Engineer: What does the starting design look like? The target is a lasso peptide biosynthesis PqqD family chaperone from Pseudonocardiaceae, or possibly one domain of it.

Target sequence: MSLELRNHVTTADADDGVALLDEISGQYWQLNGSGAQVLRLMLDGATQQDAVDLLTSRYRVTRERADEDVTLLIASLQEAGLAQ

Starting minibinder, 69 residues: SLNVNYEALLEGGHPLNFLEYYPPEGEVSEKAIELIKKVFEKAIERLAKRKDTKRYEKIFSIYQKIFGN

Computed backbone of the complex, before any changes:
Amino acid sequence: MSLELRNHVTTADADDGVALLDEISGQYWQLNGSGAQVLRLMLDGATQQDAVDLLTSRYRVTRERADEDVTLLIASLQEAGLAQ
Amino acid sequence: SLNVNYEALLEGGHPLNFLEYYPPEGEVSEKAIELIKKVFEKAIERLAKRKDTKRYEKIFSIYQKIFGN
């Protein structure tokens, strides 16, 4: 499964987060450091497994919980109209 | 130093706090505000370059509401 943002979405990165702006609505979303790292990784073509590996290496979280959180992140971006 | 209209900032913002193993945010940090400003400025630049006047005017208006005087 690849993650692709819609073409009307602008992103900006910082060390501790990512912001996404919907150019149509003017609404924006922020991800914290963990979510930002997952997003950057997957937008670069990495798999959900790679994102789970990153989360379990950096945080005290089970693989099962990290997998659920990555799934939820992707679903939330799609529901918000930011990803396809 | 940022001169920020916090009501306008919070009105358009949607924090994505799915990864519950980090602490909940209590208030919008200066670094978070800088990032929001950065994404607006990047979008404004992109829209200007594409000559997308309608979206440019909308996004610039929101930017001015948050960060303008």

Analyst: All structures and effects on binding here come from a prediction model, not from laboratory measurement. The binder's short strand, including His14 and Leu16, pairs through backbone hydrogen bonds with target Tyr28 and Gln30. The following loop, from Phe18 to Tyr21, reaches the target's helices. The binder's second helix lies across the target's sheet, and its third sits beside target Glu23 to Gly26.

Engineer: What does p.Ala32Thr do in the binder's second helix?

Analyst: Predicted binding is essentially unchanged. Alanine's backbone hydrogen bond to target Gln30 goes, and threonine only grazes that residue, so the larger side chain brings no evident benefit.

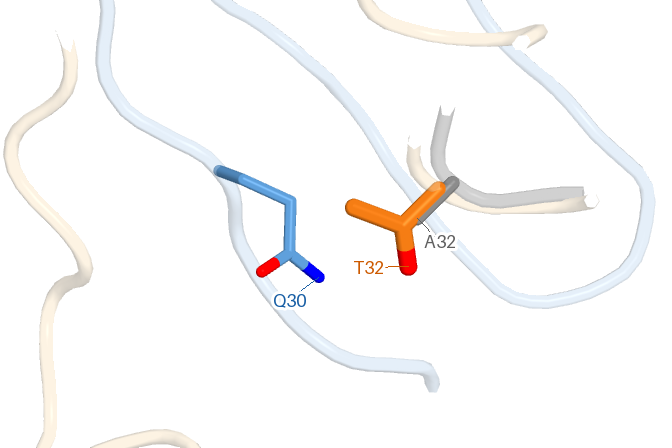
The p.Ala32Thr site beside target Gln30, with the old side chain in gray, the new one in orange and target residues in blue. Only one of the repeated predictions is pictured each time, with dashes for its possible hydrogen bonds; some don't hold up in repeat predictions, and the text doesn't count them.

Engineer: And p.Pro23Tyr, in the loop?

Analyst: The calculation has no real preference. Neither residue holds a lasting contact with the target, so the aromatic ring finds no partner. Binder Leu16 loses its backbone bond to target Gln30 without apparent cost.

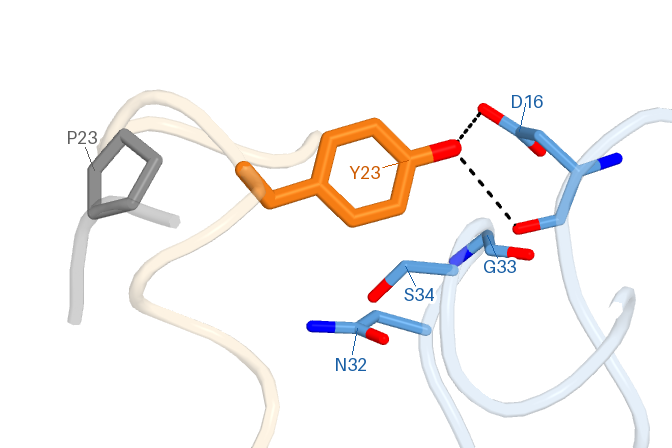
The p.Pro23Tyr site with target Asp16, Asn32, Gly33 and Ser34, the old binder overlaid on the new pose.

Engineer: How does p.Leu19Pro fare in the same loop?

Analyst: It gives a large predicted loss. Leucine rests against target Ser34 and Asp69, while proline keeps only Asp69. Binder Phe18 changes partners, and the bond between binder Leu16 and target Gln30 disappears. Proline restricts the backbone and lacks an amide hydrogen, which may distort this stretch.

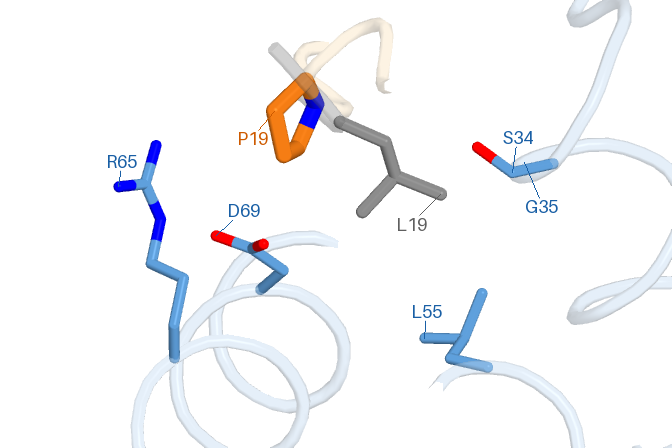
The p.Leu19Pro site with target Ser34, Gly35, Leu55, Arg65 and Asp69.

Engineer: What about p.Leu19Tyr?

Analyst: It is about as likely to bind as the starting design, by the model. Tyrosine keeps neither of leucine's contacts, which suggests that proline's problem goes beyond lost packing.

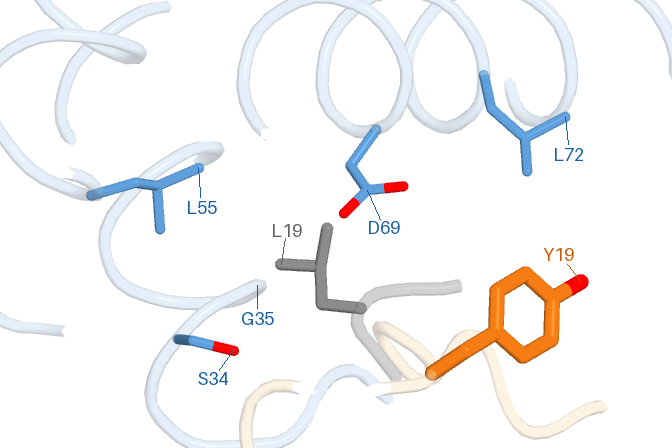
The p.Leu19Tyr site with target Ser34, Gly35, Leu55, Asp69 and Leu72.

Engineer: Does p.Ile36Val matter in the second helix?

Analyst: The modelled interface holds steady. Valine is a carbon shorter but still reaches target Tyr28 and Gln30, as isoleucine does.

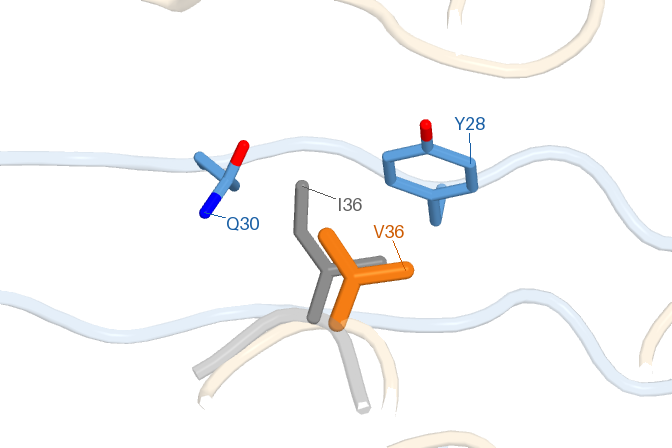
The p.Ile36Val site with target Tyr28 and Gln30.

Engineer: What happens with p.Pro15Glu, in the strand?

Analyst: There is no clear predicted gain or loss. Glutamate, like proline, only brushes target Gln30, and its charge finds no partner.

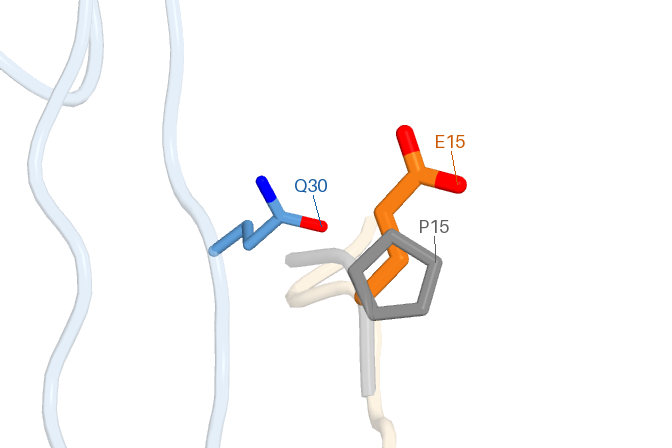
The p.Pro15Glu site beside target Gln30.

Engineer: And p.Leu19Ile, back in the loop?

Analyst: The calculation rates it about level. Isoleucine preserves the contacts with target Ser34 and Asp69 and adds Leu55, while binder Phe18 loses target Leu72. The hydrophobic packing is redistributed with no evident benefit.

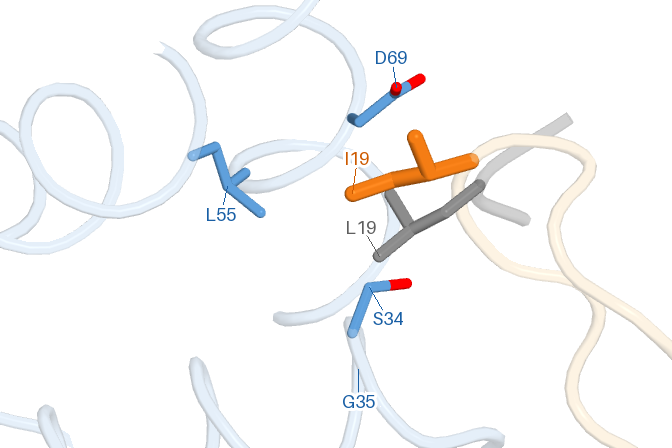
The p.Leu19Ile site with target Ser34, Gly35, Leu55 and Asp69.

Engineer: How about p.Leu19Phe?

Analyst: Predicted binding stays much the same. Phenylalanine retains target Asp69 and gives up Ser34, just as proline does. That strengthens the inference that backbone geometry matters more here than side-chain shape.

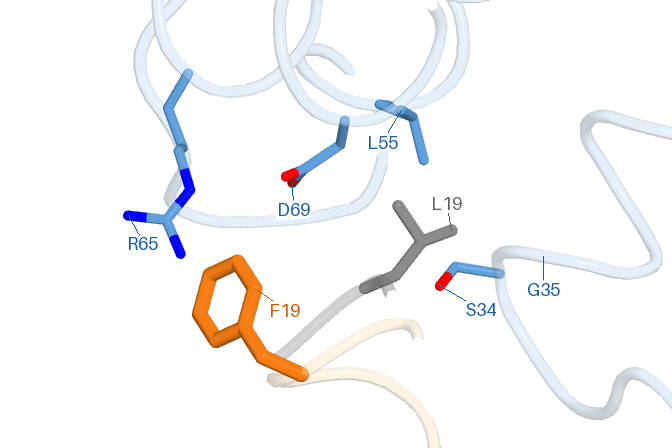
The p.Leu19Phe site with target Ser34, Gly35, Leu55, Arg65 and Asp69.

Engineer: What comes of p.Lys38Arg in the second helix?

Analyst: This candidate is neither favored nor disfavored by the calculation. Both long, positive side chains lie against target Ala12 and hydrogen-bond to the backbone of Asp13.

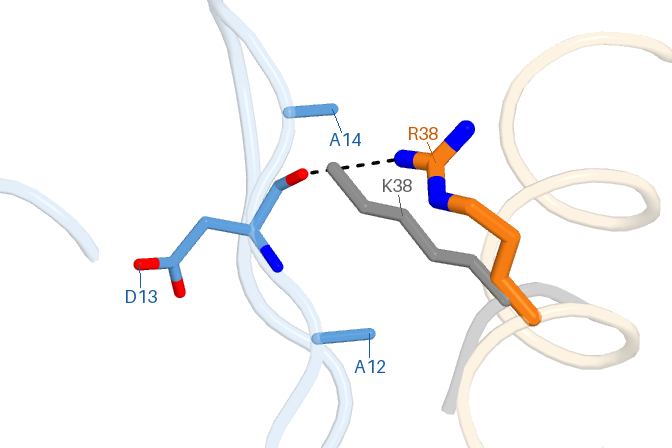
The p.Lys38Arg site with target Ala12, Asp13 and Ala14.

Engineer: And p.Ile36Phe, on that same helix?

Analyst: The modelled interface is no better or worse overall. The ring keeps target Tyr28 and Gln30 and also reaches Ala19. With valine tolerated too, this position seems to accept hydrophobic residues of different sizes.

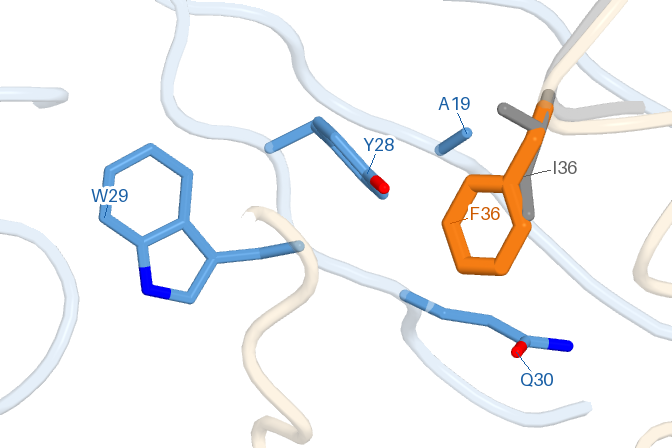
The p.Ile36Phe site with target Ala19, Tyr28, Trp29 and Gln30.

Engineer: What does p.Ala43Tyr do, further along?

Analyst: It is far less likely to bind, by the model. Alanine sits against target Thr10, whereas with tyrosine the binder cannot be placed reliably. There is probably too little room between helix and sheet for a ring.

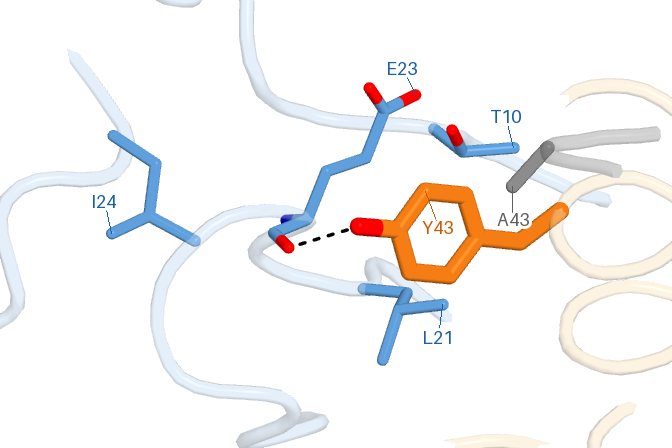
The p.Ala43Tyr site with target Thr10, Leu21, Glu23 and Ile24.

Engineer: How does p.Phe40Asp fare, one turn earlier?

Analyst: The modelled interface deteriorates sharply. Phenylalanine covers target Leu21 and Tyr28, and aspartate leaves the binder's placement uncertain. A short, charged group is presumably a poor match for that hydrophobic patch.

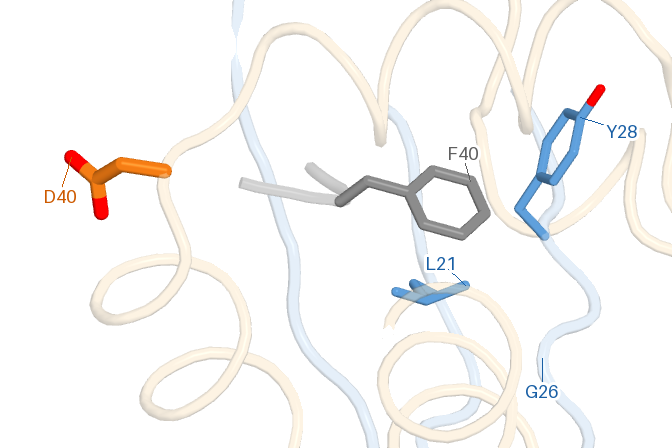
The p.Phe40Asp site with target Leu21, Gly26 and Tyr28, the variant overlaid on the earlier design's pose.

Engineer: What about p.Glu20Phe, in the loop?

Analyst: It makes little predicted difference. Glutamate's salt bridge to target Arg65 gives way to ring contacts with Gly35 and Asp69, and some of the binder's strand contacts drop out. The salt bridge appears replaceable.

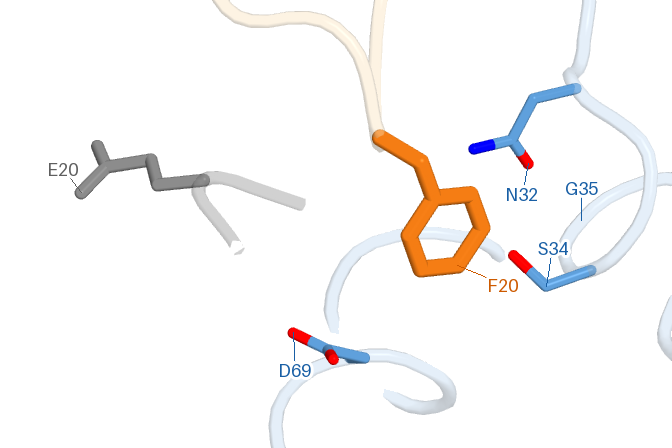
The p.Glu20Phe site with target Asn32, Ser34, Gly35 and Asp69, the old binder overlaid on the new pose.

Engineer: And p.Ala43Glu, in the second helix?

Analyst: This candidate is predicted to bind much more weakly. Where alanine fits against target Thr10, glutamate yields no dependable arrangement of the complex. Nearby target Glu23 might repel it, but tyrosine fares badly too, so size is the simpler explanation.

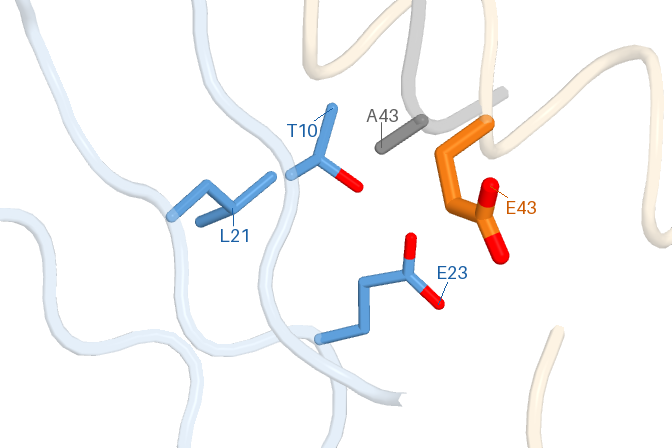
The p.Ala43Glu site with target Thr10, Leu21 and Glu23.

Engineer: What is the effect of p.Phe18Trp, in the loop?

Analyst: By the model, the chance of binding hardly moves. Phenylalanine touches target Leu72, Leu73 and Ser76, while tryptophan keeps Leu73 and trades the others for Leu31. This leucine-rich surface seems to suit either ring.

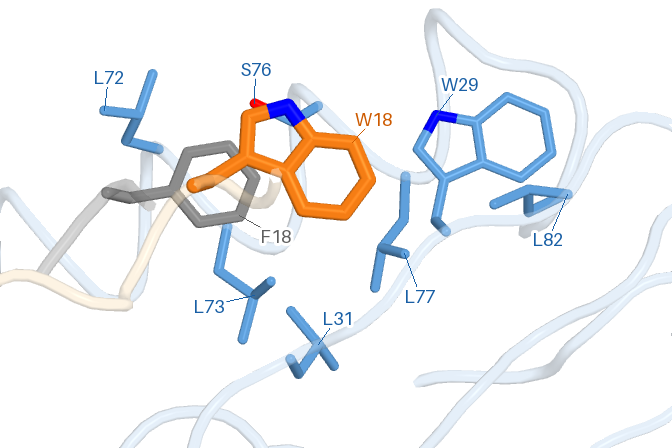
The p.Phe18Trp site with target Trp29, Leu31, Leu72, Leu73, Ser76, Leu77 and Leu82.

Engineer: How does p.Lys42Leu do in the second helix?

Analyst: The calculation treats it as roughly equivalent. Lysine lies along target Thr10 and bonds to the backbone of Thr11, while leucine meets Ala12 instead. Binder Arg46 gains a bond to the backbone of target Asn7, which may compensate.

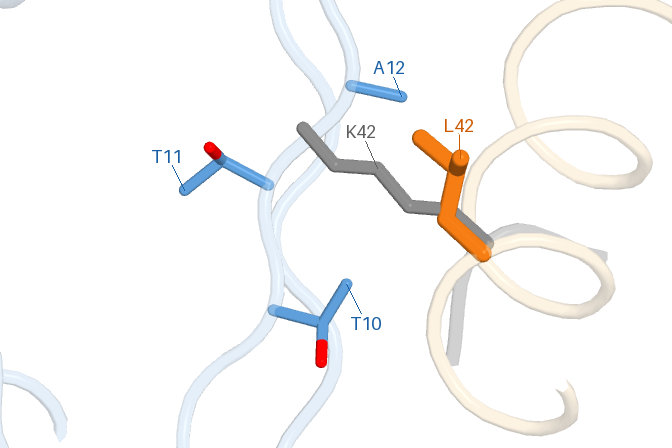
The p.Lys42Leu site with target Thr10, Thr11 and Ala12.

Engineer: And p.Arg46Val, a turn later?

Analyst: It is strongly disfavored by the calculation. Arginine hydrogen-bonds to target Thr10 and the backbone of Val9, and forms a salt bridge with Glu23. Short, nonpolar valine does none of this, and the binder shifts, losing the backbone bond from its Gly12 to target Tyr28. Binder Arg55 gains a salt bridge to target Glu23, but that apparently cannot replace the anchor. The starting design remains the best design so far.

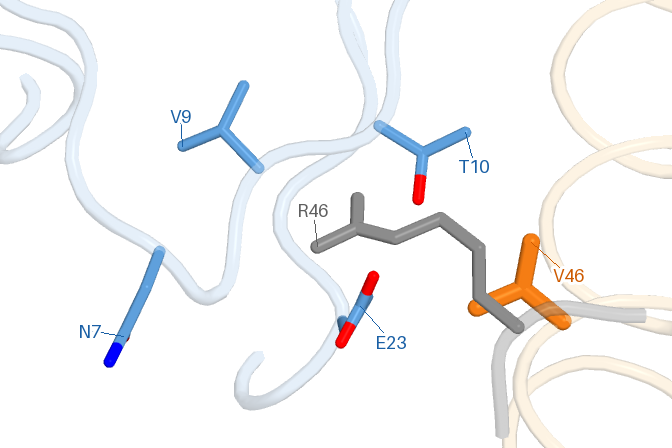
The p.Arg46Val site with target Asn7, Val9, Thr10 and Glu23.

Engineer: What does p.Gly13Leu do in the strand?

Analyst: It brings a predicted gain and becomes the best design so far. Glycine scarcely reaches target Tyr28, whereas leucine settles against it. Binder Leu9 and Ile66 now lean on that tyrosine too, suggesting that leucine completes a hydrophobic cluster around the ring. Nearby, binder Ala32 trades its hydrogen bond to target Gln30 for packing, and Ile36 loses touch with that glutamine.

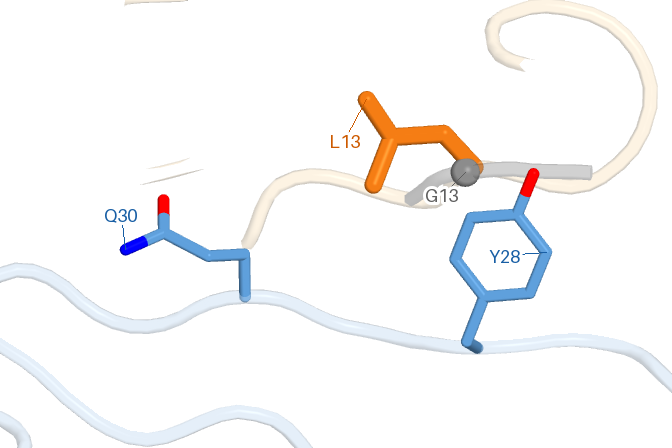
The p.Gly13Leu site with target Tyr28 and Gln30.

Engineer: With Leu13 in place, what about p.Pro15Tyr?

Analyst: The modelled interface improves, so this mutation is kept as well. Proline only skims target Gln30, while tyrosine lies against it. Binder Leu19 also gains target Tyr59, though His14 loses its packing with target Gln27. Glutamate here made no difference in the starting design, so the ring's broad surface may matter more than removing proline, although the backgrounds differ.

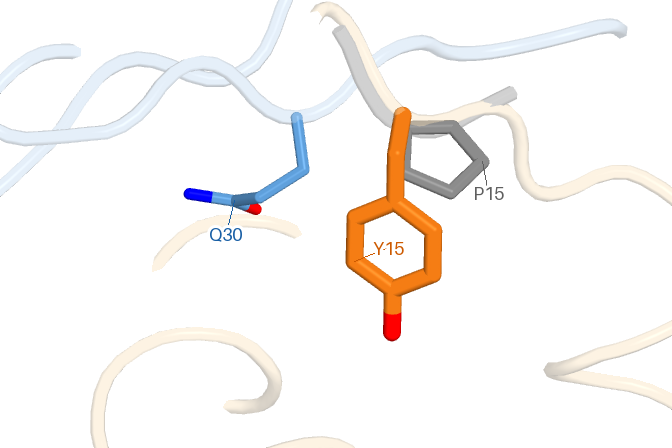
The p.Pro15Tyr site beside target Gln30.

Engineer: Which design comes out best overall?

Analyst: The one carrying p.Gly13Leu/p.Pro15Tyr. It is predicted to bind far more tightly than the starting design, and the model is confident in its interface.

Final sequence: SLNVNYEALLEGLHYLNFLEYYPPEGEVSEKAIELIKKVFEKAIERLAKRKDTKRYEKIFSIYQKIFGN

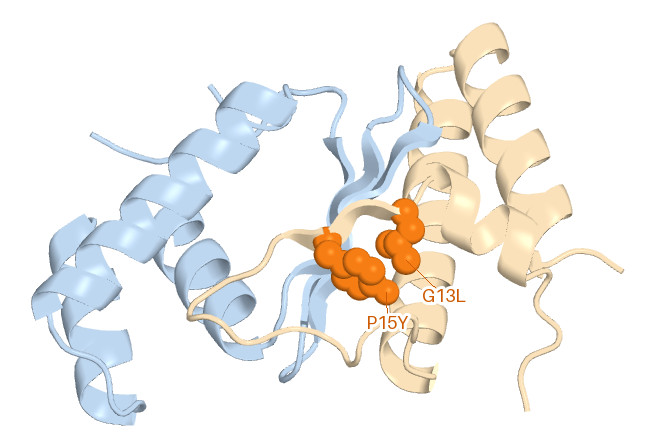
The final complex, with the target in pale blue, the binder in pale orange and the side chains that differ from the start as orange spheres.

Engineer: So what does this target want from a binder?

Analyst: The predictions favor a strand paired with target Tyr28 and Gln30, with substantial side chains covering both: leucine at binder position 13 and tyrosine at 15. Along the second helix, they favor hydrophobic Phe40 over target Leu21 and Tyr28, small Ala43 against target Thr10, and Arg46 tying together target Val9, Thr10 and Glu23. Binder Leu35 and Val39 also cover the sheet, though neither is varied here.

In the starting design, position 18 accepts phenylalanine or tryptophan, positions 19 and 36 take several hydrophobic shapes, and the charges at 20 and 42 are individually replaceable. Extra contacts alone do not guarantee a predicted gain. The changes the model says to avoid are proline at 19, aspartate at 40, larger residues at 43, and a short nonpolar replacement for Arg46.